# Fitting a nanobody to Vts1p

Vts1p is an RNA-binding protein from the yeast Saccharomyces cerevisiae. The site in play is a mostly helical surface where hydrophobic side chains lie among charged ones.

The target sequence: GSNVFNNTITHPNAGPTSATSTSTSSNGNTPLSSNSSMNPKSLTDPKLLKNIPMWLKSLRLHKYSDALSGTPWIELIYLDDETLEKKGVLALGARRKLLKAFGIVIDYKERDLIDRSAY

The starting nanobody: QVQLVESGGGSVQAGGSLRLSCAASGKTDSIKVFGWFRQAPGKEREGVAALRPIVGRTYYADSVKGRFTVSLDNAKNTVYLQMNSLKPEDTALYYCAASTRHLKSPLSPGGYAYWGQGTQVTVSA

The two are predicted to dock like this:
Amino acid sequence: GSNVFNNTITHPNAGPTSATSTSTSSNGNTPLSSNSSMNPKSLTDPKLLKNIPMWLKSLRLHKYSDALSGTPWIELIYLDDETLEKKGVLALGARRKLLKAFGIVIDYKERDLIDRSAY
Amino acid sequence: QVQLVESGGGSVQAGGSLRLSCAASGKTDSIKVFGWFRQAPGKEREGVAALRPIVGRTYYADSVKGRFTVSLDNAKNTVYLQMNSLKPEDTALYYCAASTRHLKSPLSPGGYAYWGQGTQVTVSA
């Protein structure tokens, strides 16, 4: 996110305006990035939570579907870095992205903001 | 590979305020939960406050809610515990703790792998 101390720098769209899906650490040349997929409503969509391969695809992490789809979402979100690595998520960036997404889902779950149909 | 160092403890009269600091070093971007715990003589360690850095969500024990505030300065990798309206029953050794796991119960000590050495807070009547 943008630095709250820069009252004029709210991340002045250093990227292009195109709505193309891309896998980057921040805003890139396209507006579709991992940041847009990290919004809480997308991450907590009941249809995605009940279909982990599609949940992972929304994060551009579907190469890990075989490793992770056997774990229901309510258990998956509490896996730690070590367990993700043991399950085959060997890329550090992928594990960091997963753990960030898990934290967002956990927050929504604790606030009772996840639709009953996801359970 | 996370180190935690507390500071800011001391003695204060009831009704006073103290701010504890916990400087984190090492793989600090891996921290998913920070916690403040305390232990009075003869008692078990209990959760006081906790914070999930990813969304800034905070947790408080009922006994301190409204009086204590936990916060995080990401630039300094430092967690604070602002303690206002202190009471003699707040007297304890205060510990900072961190977990690289998204804990289900942030106020329970059992999931925290990293601990500071503690800082004493003494509140006199």

Numbering runs sequentially along each chain, without an antibody scheme. Every structure and binding effect here is computed, not measured. Each round mutates the parent, the best design so far, and mutated residues always belong to the nanobody.

## The CDR2 arginines and the CDR3 histidine

What happens with glutamine in place of Arg52 and leucine in place of His102? The pair comes out far behind in the prediction, with no reliable pose. In the parent, Arg52 forms a salt bridge with target Glu110, while His102 hydrogen-bonds to the backbone of target Leu99 and rests against target Ile106. Glutamine lacks the charge and leucine's side chain cannot hydrogen-bond, so either could be responsible.

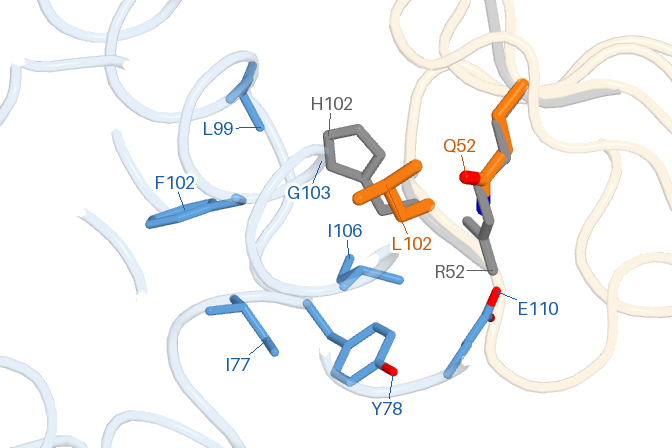
Gln52 and Leu102 are overlaid on the parent's pose near target Glu110, Leu99 and Ile106, with old side chains gray, new ones orange and target residues blue. The close-ups each come from a single predicted structure, whose polar contacts are dashed; only those that persist from model to model count as bonds in the text.

How about asparagine in place of both Arg57 and Leu103? This is a far poorer predicted binder, and it cannot be placed with confidence. Arg57 pairs with the target's acidic Asp107 and Glu110, despite lying against the like-charged target Arg111. Leu103 only grazes target Tyr78. Losing the salt bridges seems the likelier cause, though the mutations are not separated.

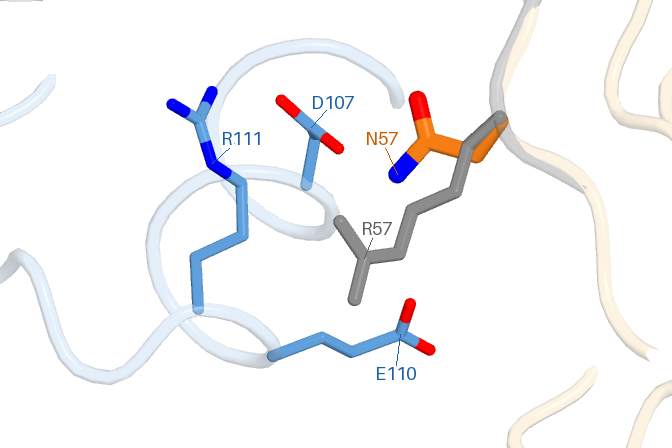
Asn57 is overlaid on the parent's pose beside target Asp107, Glu110 and Arg111.

And arginine in place of His102, with valine in place of Leu103? Together they are predicted to diminish binding sharply, leaving no dependable pose. Arginine can donate hydrogen bonds, but its long, charged side chain may not fit where the compact ring meets target Leu99 and Ile106. Valine's share is unknown.

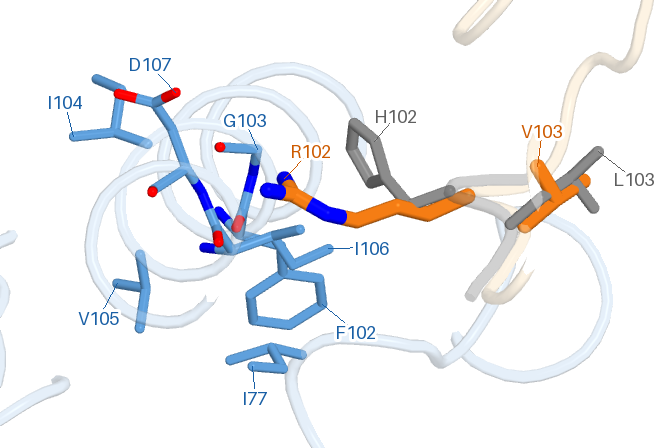
Arg102 and Val103 are overlaid on the parent's pose near target Phe102, Gly103 and Ile106.

## Packing against the helices

Does valine in place of Ile54 make a difference? The two designs come out about level in the prediction, so the parent stays. Ile54 in CDR2 sits against target Lys100 and Gly103. In a shifted pose, the shorter valine just brushes those residues and target Ile104, suggesting that close packing here is not essential.

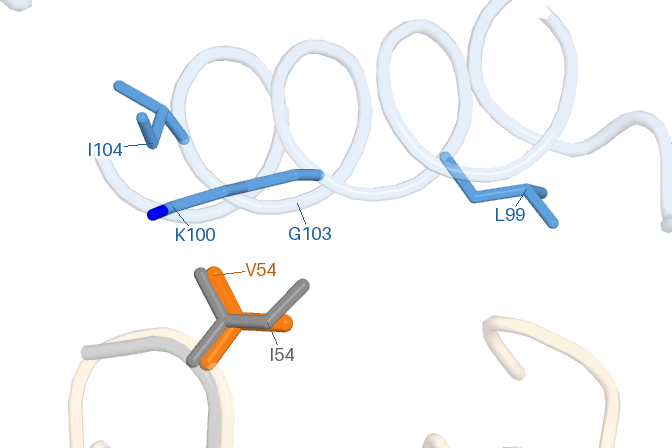
Valine replaces Ile54 near target Lys100, Gly103 and Ile104.

What about tyrosine in place of Ile54 and tryptophan in place of Tyr59? The variant comes out behind in the prediction, and its pose is uncertain. A large ring at 54 might crowd the helix at target Lys100 and Gly103. Tryptophan also removes the hydroxyl of Tyr59, a residue that packs against and hydrogen-bonds to target Glu110. Either change could matter.

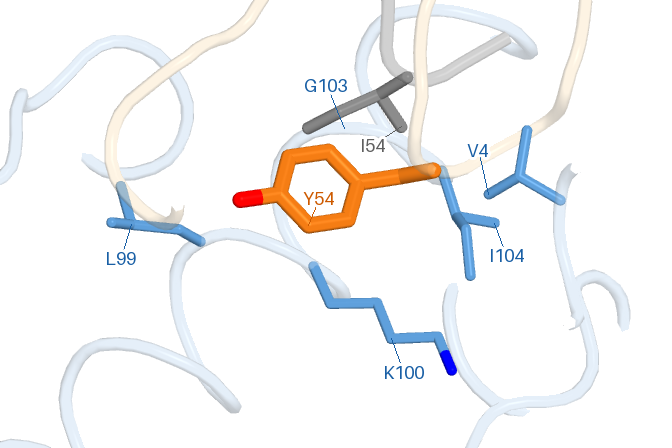
Tyrosine replaces Ile54 beside target Leu99, Lys100, Gly103 and Ile104.

How does CDR3 fare with aspartate in place of His102 and glutamate in place of Leu103? The result is a much poorer predicted binder with no trustworthy pose. The parent's residues face target Leu99, Ile106 and Tyr78. Carboxylates are probably costly to bury there, and a charged aspartate cannot donate a hydrogen bond to a backbone carbonyl as histidine can.

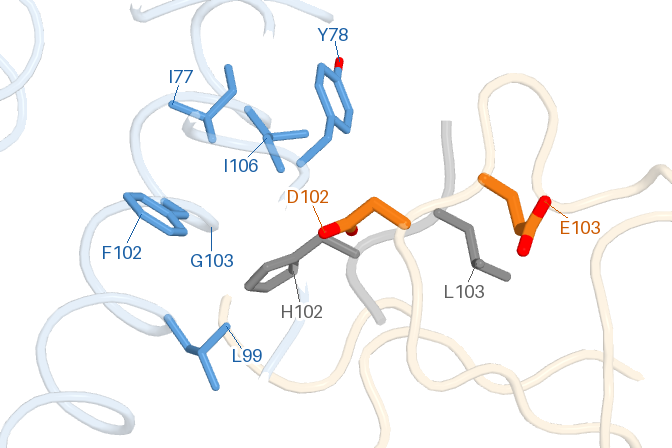
Asp102 and Glu103 appear near target Tyr78, Leu99 and Ile106.

## The rim near target Glu110 and Tyr78

What follows from valine in place of Tyr59 and phenylalanine in place of Leu103? The pair is predicted to boost binding greatly and becomes the parent. Val59 gives up tyrosine's hold on target Glu110 and has no steady partner, while Phe103 skims target Tyr78 as leucine did.

The pose shifts, giving the nanobody's His102 a hydrogen bond to the backbone of target Gly103 and costing its Arg101 a salt bridge with target Asp80. The benefit may lie in this reseating, since the new side chains' own contacts do not explain it.

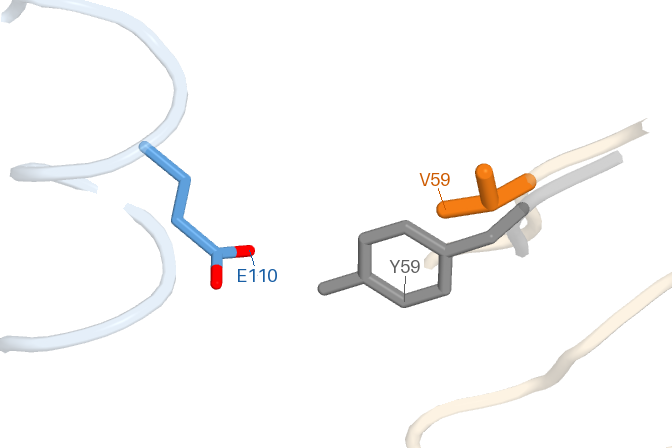
Valine replaces Tyr59 near target Glu110.

What of lysine in place of Val59, with leucine back in place of Phe103? This comes out ahead in the prediction and is carried forward. Lys59 has no steady contact either, and Leu103 lightly touches target Tyr78 and Glu110. The pose moves again, restoring the salt bridge from the nanobody's Arg101 to target Asp80, which may help.

This parent differs from the start only by Lys59, so that mutation accounts for the net predicted gain so far. A positive charge may suit the acidic neighborhood, although no direct pairing appears.

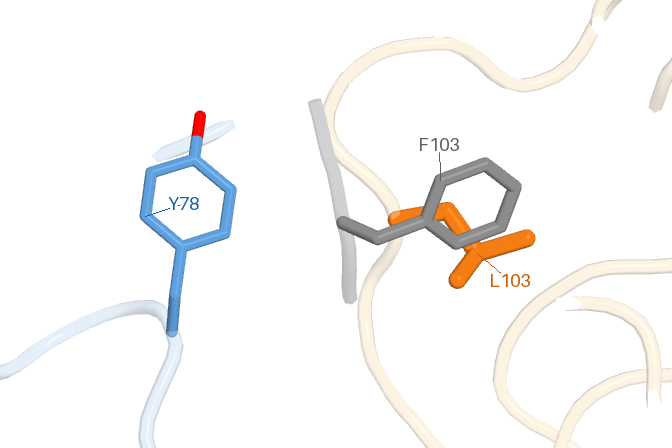
Leucine replaces Phe103 beside target Tyr78.

## Charged contacts and their surroundings

What do arginine in place of Asp29 and histidine in place of Arg57 do? They are predicted to diminish binding greatly. Asp29 in CDR1 forms a salt bridge with target Arg96, whereas Arg29 carries the same charge as that partner and finds no lasting contact. Arg57, which in this parent bridges only to target Asp107, gives way to a histidine that packs against target Asp107, Glu110 and Arg111 and hydrogen-bonds to that glutamate.

The shifted pose also brings the nanobody's Arg52 against target Ile106. Apparently these new contacts cannot make up for the lost charge pairs.

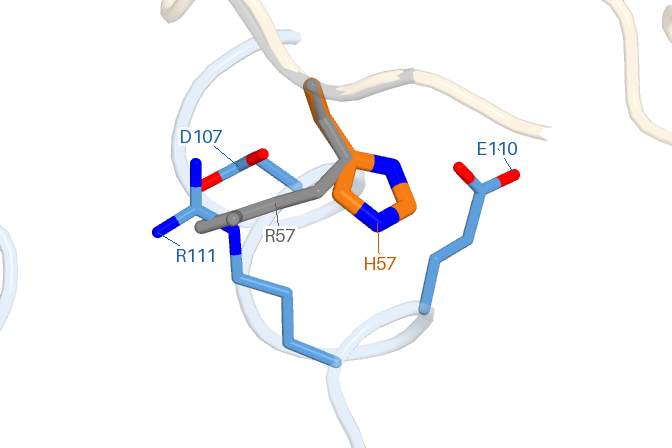
Histidine replaces Arg57 near target Asp107, Glu110 and Arg111, with the parent overlaid on the new pose.

How do tyrosine in place of Arg57 and isoleucine in place of His102 compare? They fall far behind in the prediction, with no convincing pose. Tyrosine cannot form the salt bridge to target Asp107, and isoleucine's side chain cannot hydrogen-bond to target Leu99. Both could still pack, which hints that packing alone is insufficient at one or both positions.

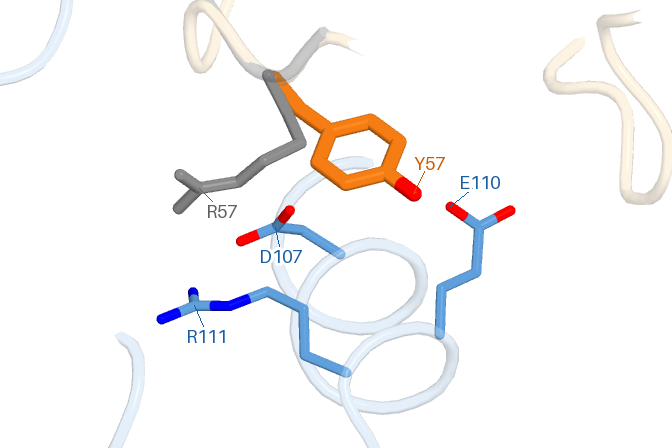
Tyr57 is overlaid on the parent's pose beside target Asp107, Glu110 and Arg111.

Does arginine in place of Ser105 matter? It makes a poorer predicted binder. Neither side chain keeps a steady contact with the target from this CDR3 position. The pose shifts, but the contacts offer no explanation.

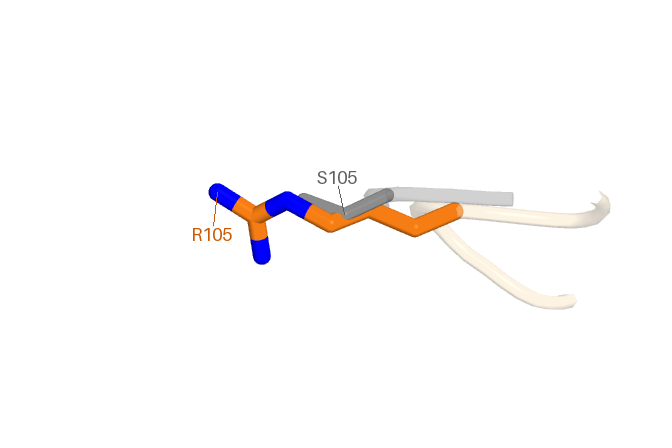
Arginine replaces Ser105, with no target residue close enough to draw.

What about arginine in place of Gly56 alongside tyrosine in place of Arg57? Predicted binding drops steeply, and the pose is unresolved. Gly56 only brushes target Phe5, but glycine permits backbone angles that the CDR2 turn may need. The salt bridge from 57 to target Asp107 is also removed, and an arginine one position over does not appear to compensate.

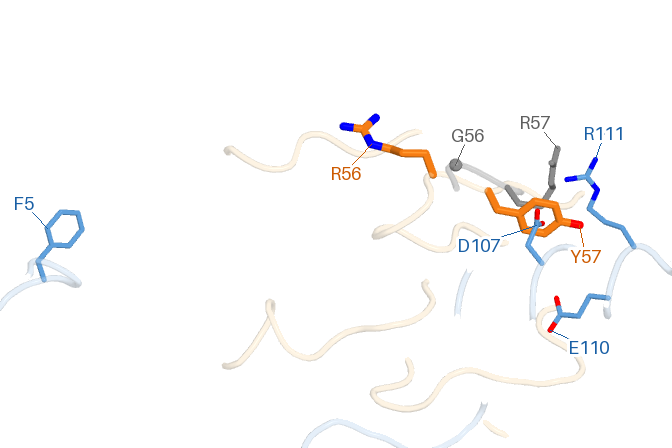
Arg56 and Tyr57 appear with target Phe5, Asp107, Glu110 and Arg111.

## The loops around target Ile104 and Ile106

How does CDR2 respond to proline in place of Ile54 and leucine in place of Val55? The variant is a far poorer predicted binder, without a credible pose. In this parent, Ile54 leans on target Lys100, and Val55 on target Ile104 and Asp107. A proline right after the nanobody's Pro53 could distort the loop, or leucine could be too long for valine's spot.

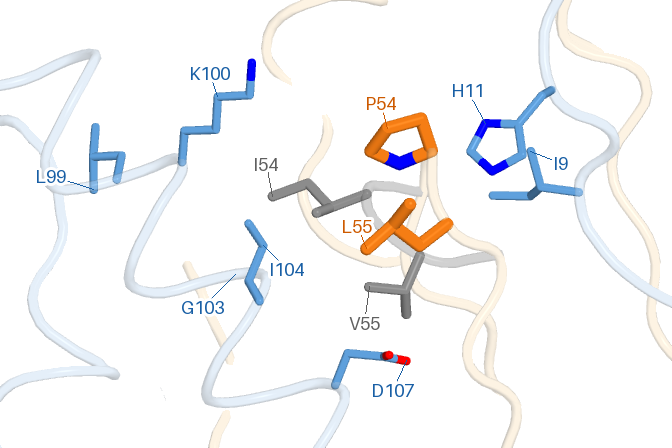
Pro54 and Leu55 appear near target Lys100, Gly103, Ile104 and Asp107.

And methionine in place of Arg52, with asparagine in place of Val55? These come out well behind in the prediction and yield no reliable pose. Methionine keeps much of arginine's length but has no charge for target Glu110. Asparagine puts a polar amide against the hydrophobic target Ile104. Both are plausible liabilities.

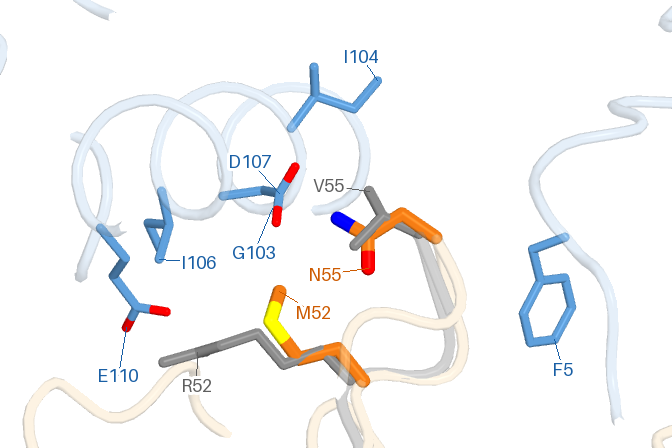
Met52 and Asn55 are overlaid on the parent's pose near target Ile104, Asp107 and Glu110.

What does valine in place of Pro53 do? It is predicted to boost binding, and the variant becomes the parent. Pro53 lies against target Phe5, while valine has no steady target contact. The pose adjusts, and the neighboring Arg52 now packs against target Ile106. Removing proline's backbone constraint may let CDR2 settle more comfortably.

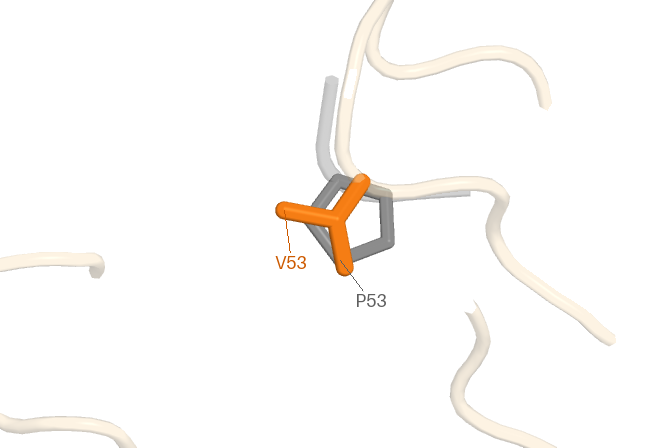
Valine replaces Pro53, with the parent overlaid on the new pose and no target residue close enough to draw.

What about arginine in place of His102 on its own? It comes out far behind in the prediction, with no dependable pose. Here the cost belongs to this one mutation. Histidine's ring probably has the right reach to hydrogen-bond to target Leu99 while resting on target Ile106, a geometry arginine may be unable to match.

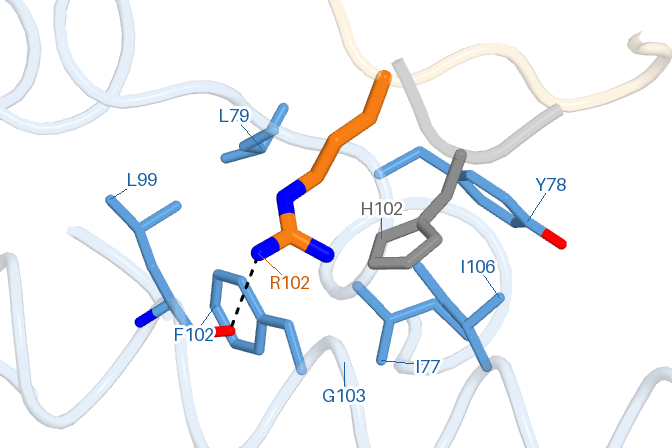
Arginine replaces His102 near target Leu99, Phe102, Gly103 and Ile106.

## The whole interface

The best design carries valine in place of Pro53 and lysine in place of Tyr59. It is a far better predicted binder than the start, with a confidently modelled interface.

Its sequence: QVQLVESGGGSVQAGGSLRLSCAASGKTDSIKVFGWFRQAPGKEREGVAALRVIVGRTKYADSVKGRFTVSLDNAKNTVYLQMNSLKPEDTALYYCAASTRHLKSPLSPGGYAYWGQGTQVTVSA

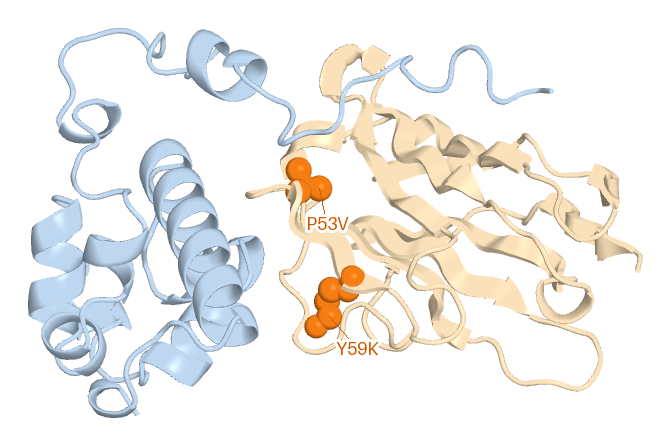
The final complex has the target in pale blue, the nanobody in pale orange and the side chains that differ from the start as orange spheres.

The predictions favor histidine at nanobody position 102, meeting target Leu99 and Ile106, and matched charges around it: Asp29 for target Arg96, Arg52 for target Glu110, Arg57 for target Asp107, and Arg101 for target Asp80. Compact hydrophobic side chains suit 54 and 55, facing target Lys100, Gly103 and Ile104. The nanobody's Lys32 and Lys104, never varied, add packing against target Leu99 and Tyr78. Valine at 53 and lysine at 59 are favored without steady contacts of their own, perhaps because they help the loops sit well.

The predictions most directly disfavor arginine at 102 or 105. They also argue against removing the charge at 52 or 57, reversing it at 29, putting acids at 102 and 103, or placing tyrosine or proline at 54, though those warnings all rest on paired mutations.